The binder covers a patch of 8-oxo-dGTP diphosphatase made of exposed loops, several strands and the acidic side of a helix. One loop presents aromatic side chains and backbone groups ready for hydrogen bonding, while the strands offer nonpolar surface.

Target sequence: MKVIKVVAAIIHEDHKILIAKRNYGEFDGLFEFPGGKVEPGETGEEAIVREIQEEMHVDIAVERFYTNVQYDYPTFHLDMDCYLCHLEDHHLKLDAHSEVKWIDHDDPSIKWCPADTFVINTLIERGF

Starting binder: GEEKVREEARKVTLEAQKNSKTAKKAWIKVNKVMKGMSGETAEIWKKVFNKLAKEEFPDTYPAP

The predicted pose of the binder on its target:
Amino acid sequence: MKVIKVVAAIIHEDHKILIAKRNYGEFDGLFEFPGGKVEPGETGEEAIVREIQEEMHVDIAVERFYTNVQYDYPTFHLDMDCYLCHLEDHHLKLDAHSEVKWIDHDDPSIKWCPADTFVINTLIERGF
Amino acid sequence: GEEKVREEARKVTLEAQKNSKTAKKAWIKVNKVMKGMSGETAEIWKKVFNKLAKEEFPDTYPAP
């Protein structure tokens, strides 16, 4: 099975984390931690900074690696490194999402992309 | 009509996919063109995009 290396940002501020609702594809309307595929020659940190700039038009600073998620989709295996980050500016412009939310807890109204369920569960386990 | 809207959506989507490594990169390009469209027209474009992206990127769909 093909392995796709991706990165995601856990952007936090004032004890809340940023989540974003996709606006295209089969996961349209589901929440995720924003990110995307690592490109040839990039580090994971370079990739996540670029992805957030592309998707949201803001700069982030990467603080540290947080967790890794391994997940099998029907046609590929997802290998996703998640980084703890903070915003360097707050003027978000959403090109790949219909909305963002700042949350300090999970709740049933949040419908997650499958792999991102593991990220929120890890955040809860570690005391988010 | 609606068929002309689908035809334009198809043309723009195929062009966006030419130079895009992922469905997300193609979508960002198409979504920029969709700016200001009515809700009904935008939904037609989104449906056309989703169908073509599944065909173009089958090994990474649903795309991360």

The binder's second helix runs past target E51, E54, E55 and D95. Its third helix meets the target loop from N23 to D28, and its tail reaches target I4 and V6. All structures and binding outcomes here are computed by a model, not measured. Each mutant is built on the running best and compared with it, and mutations are always in the binder.

## Mutant 1: T60→Y

T60, in the tail, rests against target I4. With tyrosine here, the design scores below the start. The ring leaves I4 to contact and hydrogen-bond with target Y24, and binder P64 loses target V6, suggesting that the bulkier residue displaces the tail.

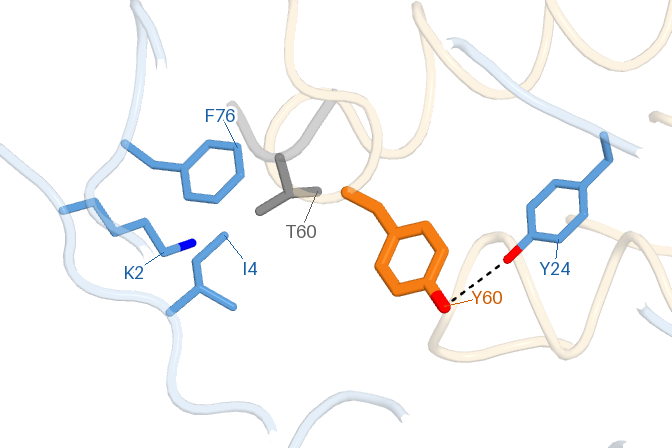
T60→Y near target I4 and Y24, with the old side chain gray, the new one orange and target residues blue. Only one of the repeated predictions is pictured each time, with dashes for its possible hydrogen bonds; the text follows the consensus of the predictions, so the two can differ.

## Mutant 2: F49→R and N50→G

In the third helix, F49 grazes target Y24 and N50 hydrogen-bonds to the backbone of target G25. The pair is predicted to bind far worse. The model cannot place this binder with confidence, so its contacts are unknown. Losing the ring or the amide, or loosening the helix with glycine, could each contribute.

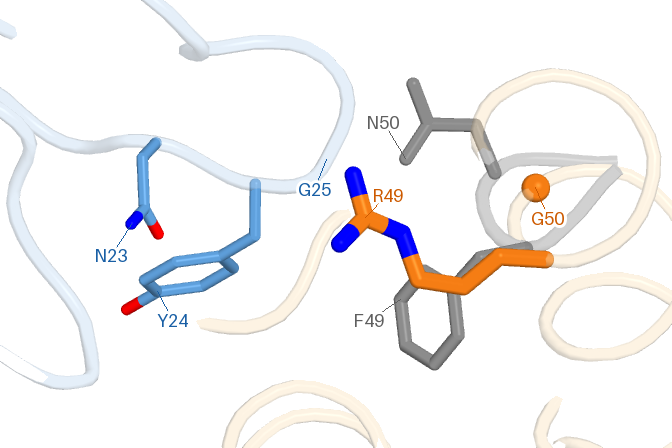
F49→R and N50→G beside target N23, Y24 and G25.

## Mutant 3: P62→D

The tail's P62 lies against target E26, F27 and Y73. Aspartate scores above it and becomes the running best. Despite sharing E26's charge, D62 stays against E26 and F27, and its backbone takes over from binder A63 in hydrogen-bonding to target R22. A63 gains target F76, and binder I28 gains target A96. Removing proline's rigid ring may let the tail settle better.

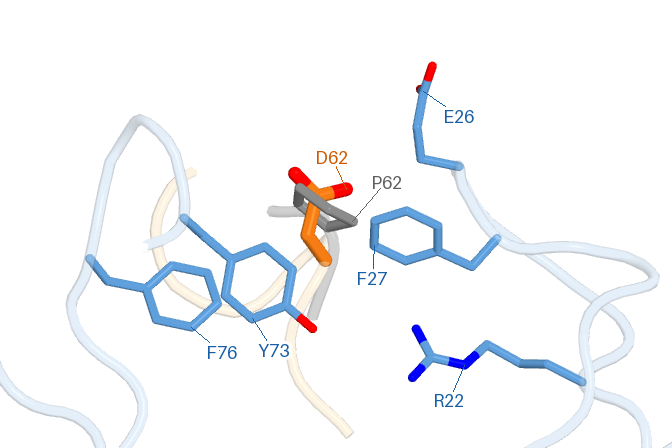
P62→D with target R22, E26, F27, Y73 and F76.

## Mutant 4: F57→Y

F57, at the start of the tail, has no lasting contact with the target. The prediction hardly moves, and the mutation is left behind. Y57 makes no stable contact either, so its hydroxyl probably has little to offer. Binder Y61 loses its packing against target E26.

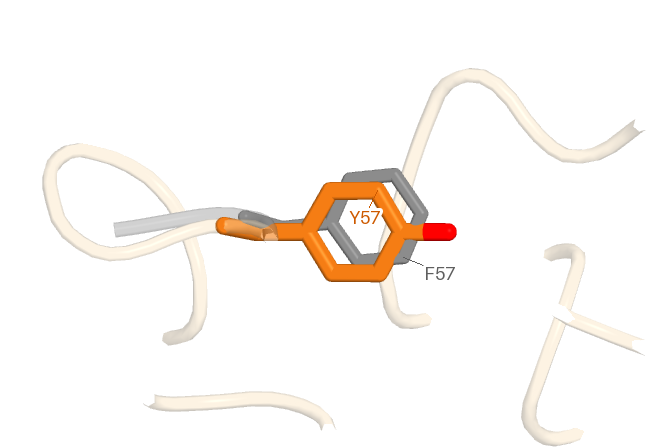
F57→Y, with no target residue close enough to draw.

## Mutant 5: N31→K

From the second helix, N31 hydrogen-bonds to the backbone of target D95. Lysine makes binding less likely, by the model. It only brushes target N23 and D95, and binder I28 loses target A96. The long side chain seems to give up a contact without finding a replacement, even with an acid nearby.

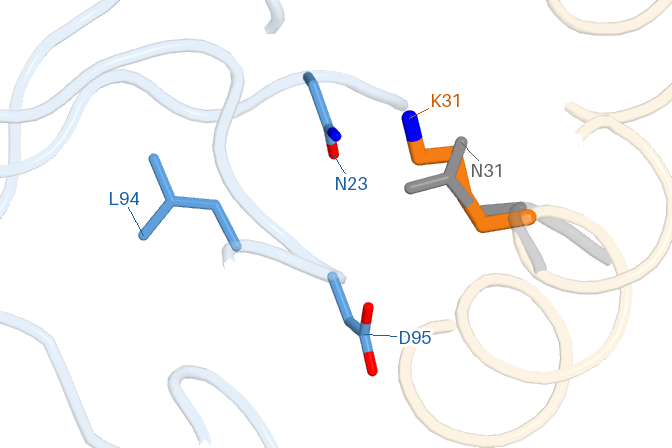
N31→K near target N23, L94 and D95.

## Mutant 6: N31→F and K32→E

Both residues engage target D95, N31 by its hydrogen bond and K32 by a salt bridge. This mutant scores level with the running best and is not kept. F31 lies against D95, E32 brings a like charge close, and binder K35 takes up the salt bridge. These substitutes may offset the losses.

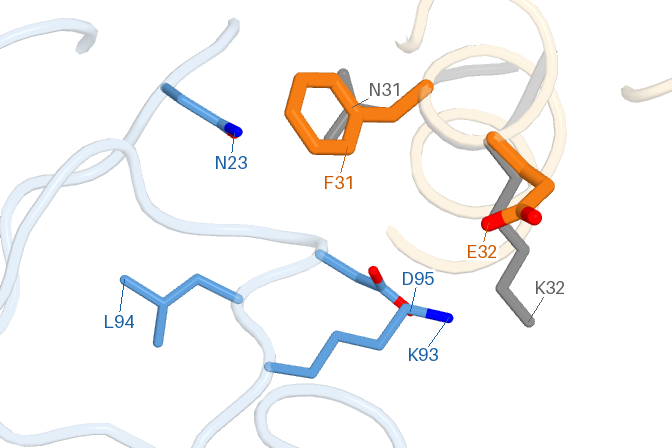
N31→F and K32→E near target N23, K93, L94 and D95.

## Mutant 7: E56→K and Y61→M

E56, in the third helix, has no regular target partner, while the tail's Y61 sits against target G25 and E26. The model predicts better binding, and both mutations join the running best. K56 stays out of contact, M61 only skims target Y24 and G25, and binder D59 gains packing against target T75. Added positive charge may suit this acidic target, or the tail may fit better, but neither mutation is tested alone.

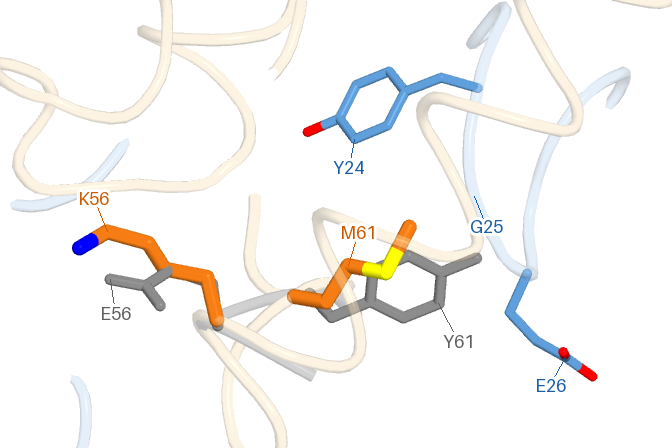
E56→K and Y61→M, with target Y24, G25 and E26.

## Mutant 8: F49→W and D62→L

F49 now rests on target Y24, while D62 hydrogen-bonds to target R22 and E26 and touches target F27. Together the mutations score below the running best. W49 keeps Y24, and L62 adds target Y73 and F76 but loses the hydrogen bond to E26's backbone. Binder K32 also lets go of target D95. The extra nonpolar contact apparently fails to cover these losses.

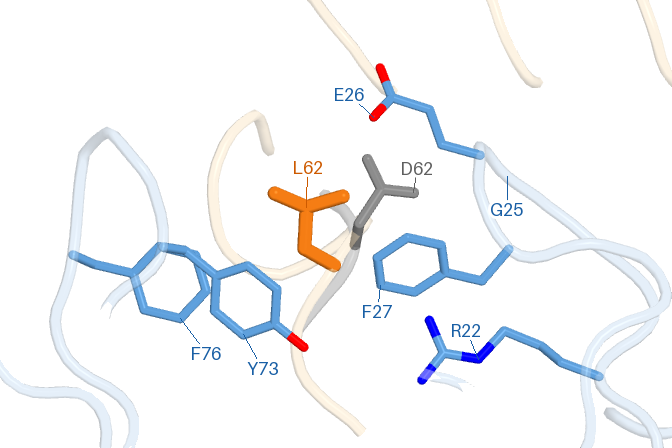
D62→L among target R22, E26, F27, Y73 and F76.

## Mutant 9: T60→Q

T60 still rests against target I4. Glutamine is far less likely to bind, by the model. It leaves I4 and hardly reaches target K37, while the second helix loses contacts with target D95 and A96. A long polar side chain seems a poor substitute for compact threonine on this nonpolar spot.

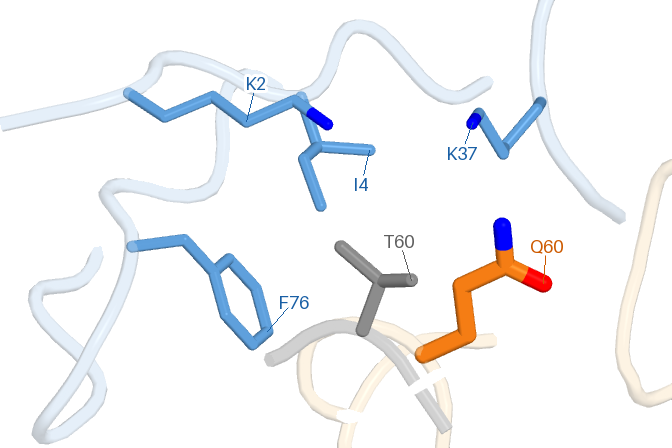
T60→Q near target K2, I4, K37 and F76.

## Mutant 10: K25→R and A63→L

K25, in the second helix, forms salt bridges with target E39 and E54, and A63 touches target F76. Predicted binding worsens. R25 keeps the bridges, and L63 spreads over target I4, V6, K37 and F76. However, binder T60 loses I4 and binder D59 loses target T75, so leucine may crowd out its neighbors, though arginine's role is not isolated.

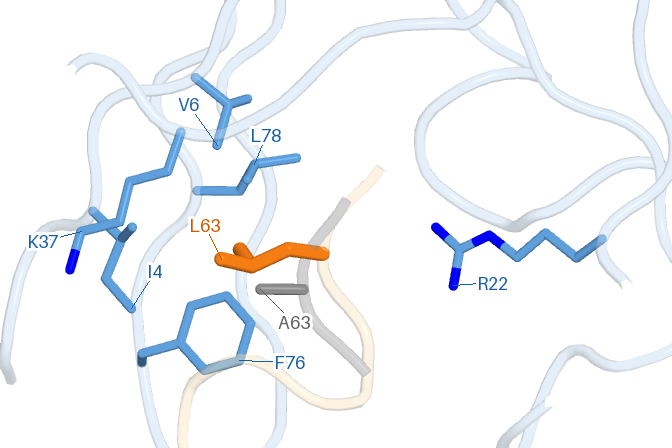
A63→L among target I4, V6, K37 and F76.

## Mutant 11: A63→G

This mutation removes the methyl group that meets target F76. The mutant scores far below the running best. G63 hydrogen-bonds through its backbone to target R22, but the F76 contact goes, as does binder D59's hold on target T75. Glycine probably costs both packing and tail rigidity.

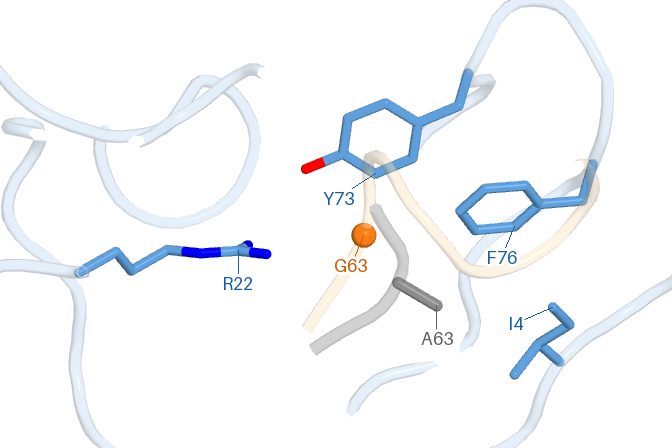
A63→G near target R22, Y73 and F76.

## Mutant 12: K25→I and N50→R

K25 pairs with target E39 and E54, and N50 bonds to the backbone of target G25. Changing both makes binding much less likely, by the model. R50 on the binder keeps the G25 bond, but I25 cannot form salt bridges and scarcely meets E54. Binder K21 picks up E39, while binder K32 loses target D95. The missing charge at 25 is a plausible cause, though either mutation could matter.

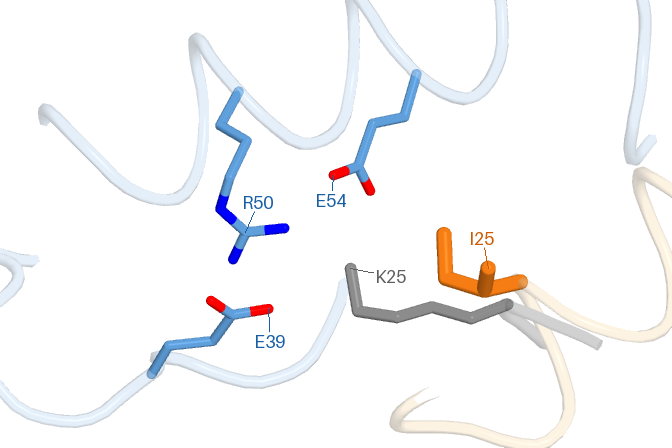
K25→I near target E39, R50 and E54.

## Mutant 13: K24→N and D62→N

K24, in the second helix, forms salt bridges with target E51 and E55 and bonds to the backbone of target G35. D62 bonds to target R22 and E26. Predicted binding is about unchanged, so the running best stands. N62 preserves aspartate's contacts, N24 hydrogen-bonds to target Y24 and E55, and binder K25 shifts from target E39 to E51. Neutral amides appear able to stand in, at least together.

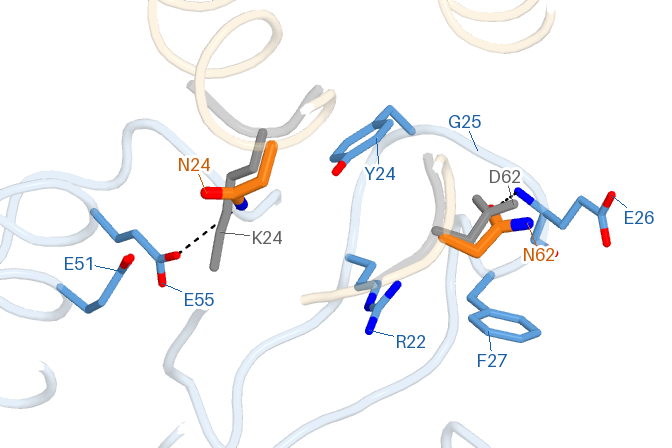
K24→N and D62→N with target R22, Y24, E26, F27, E51 and E55.

## Mutant 14: K46→R and D62→E

K46, in the third helix, bonds to the backbone of target N23 and pairs with target D28. D62 sits against target E26 and F27. Although both charges are preserved, the design is predicted to bind much worse. R46 retains the polar contacts but loses packing against D28. E62 loses the hydrogen bond to E26 while staying near its charge, and binder D59 leaves target T75. Side-chain length may matter at either site.

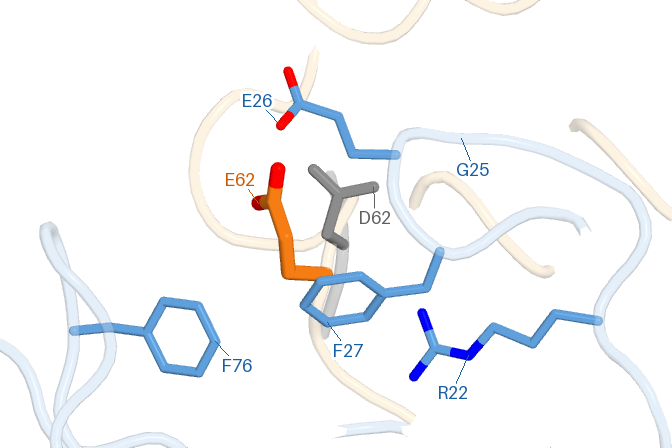
D62→E near target R22, E26, F27 and F76.

## Mutant 15: T60→F

Phenylalanine replaces the threonine that touches target I4. The result falls far below the running best. F60 moves to target G25, and the second helix loses contacts with target D95 and A96. Tyrosine and glutamine also abandon I4, so size probably matters more here than polarity.

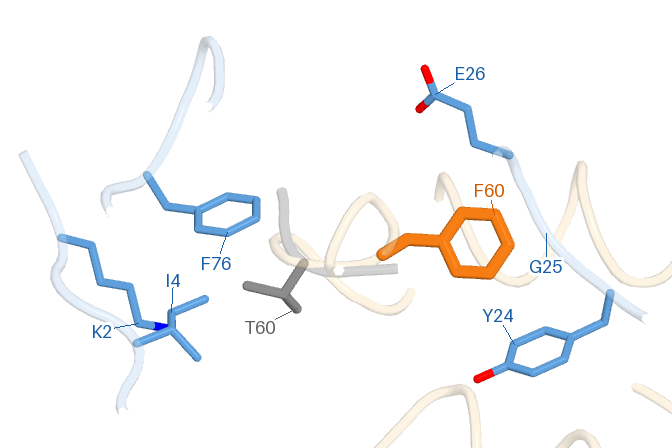
T60→F near target I4, Y24, G25 and E26.

## Mutant 16: W27→Y and D59→L

W27, in the second helix, lies against target N23 and Y24 and hydrogen-bonds to N23. D59 touches target T75 and bonds to it through its own backbone. The pair scores about the same as the running best and is not carried forward. Y27 fills the same aromatic, hydrogen-bonding role, and L59 keeps the T75 contacts, which seem not to need a charge.

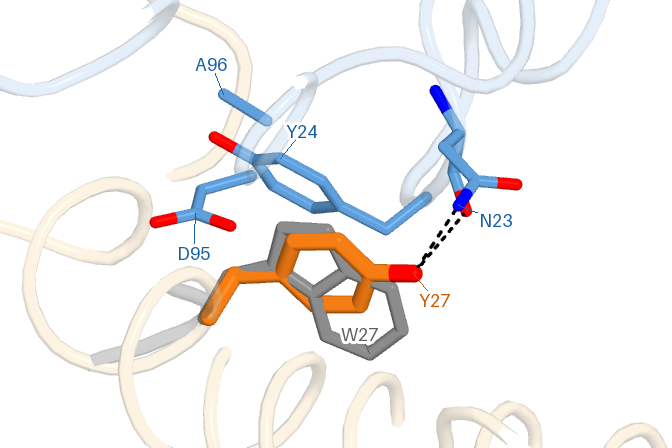
W27→Y beside target N23, Y24, D95 and A96.

## Mutant 17: F49→I

F49's ring lies against target Y24. With isoleucine, the model expects worse binding. I49 has no dependable target contact, and binder K46 loses packing against target D28. The shorter, branched side chain probably cannot reach Y24 as a ring does.

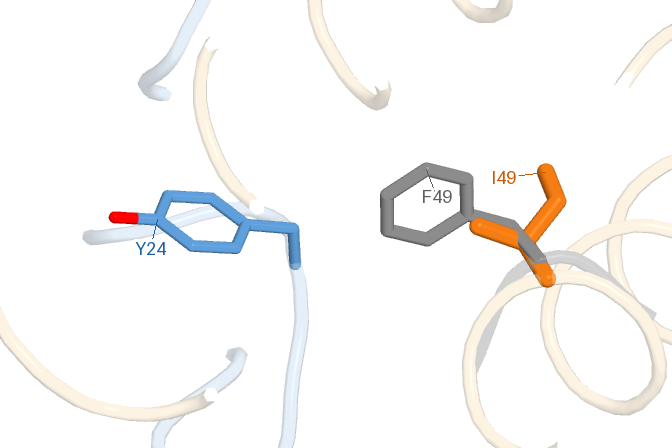
F49→I beside target Y24.

## Mutant 18: D59→N and A63→G

D59 holds target T75, and A63 touches target F76. This combination is far less likely to bind, by the model. N59 hydrogen-bonds to T75 and meets F76, but G63 loses F76 and binder T60 loses target I4. A63→G causes a large drop alone, so it could account for this one.

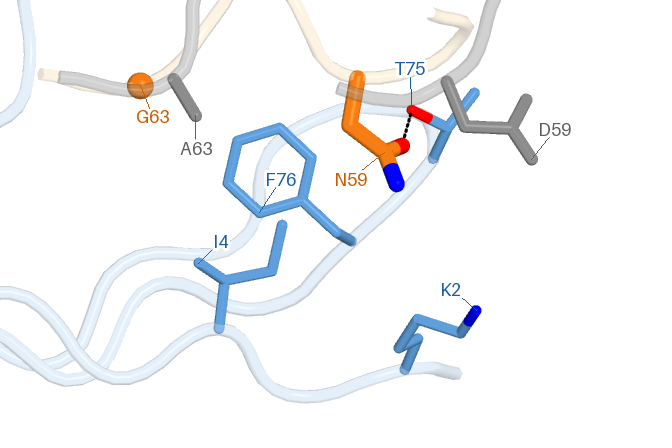
D59→N and A63→G near target I4, T75 and F76.

## What this target wants

The best design is mutant 7, carrying E56→K, Y61→M and P62→D. It scores far above the start, and its modelled interface is confident.

Final binder: GEEKVREEARKVTLEAQKNSKTAKKAWIKVNKVMKGMSGETAEIWKKVFNKLAKEKFPDTMDAP

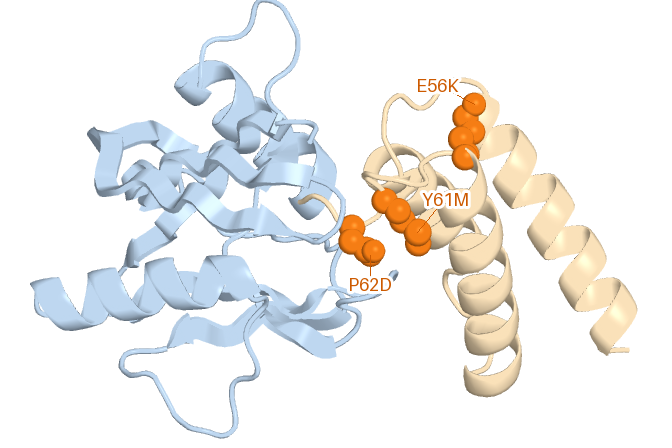
The final complex, with the target pale blue, the binder pale orange and the changed side chains as orange spheres.

In the tail, the predictions favor compact residues: threonine at 60 against target I4, and alanine at 63 against target F76. They disfavor larger residues at 60, glycine at 63 and possibly leucine there too. Position 62 suits aspartate, or perhaps asparagine, hydrogen-bonded to target R22 and E26. Leucine and glutamate there appear only in lower-scoring pairs.

On the helices, the predictions favor aromatic rings at 27 and 49 against target Y24, with isoleucine a poorer choice at 49. The best design also keeps N31 and N50 bonded to target backbone, and lysines at 24, 25, 32 and 46 facing target acids. Positions 24 and 32 tolerate change in pairs where a nearby lysine takes up a salt bridge. Lysine at 31 is best avoided, as, more tentatively, is a nonpolar residue at 25. Throughout, the model tends to favor side chains that fit without displacing their neighbors.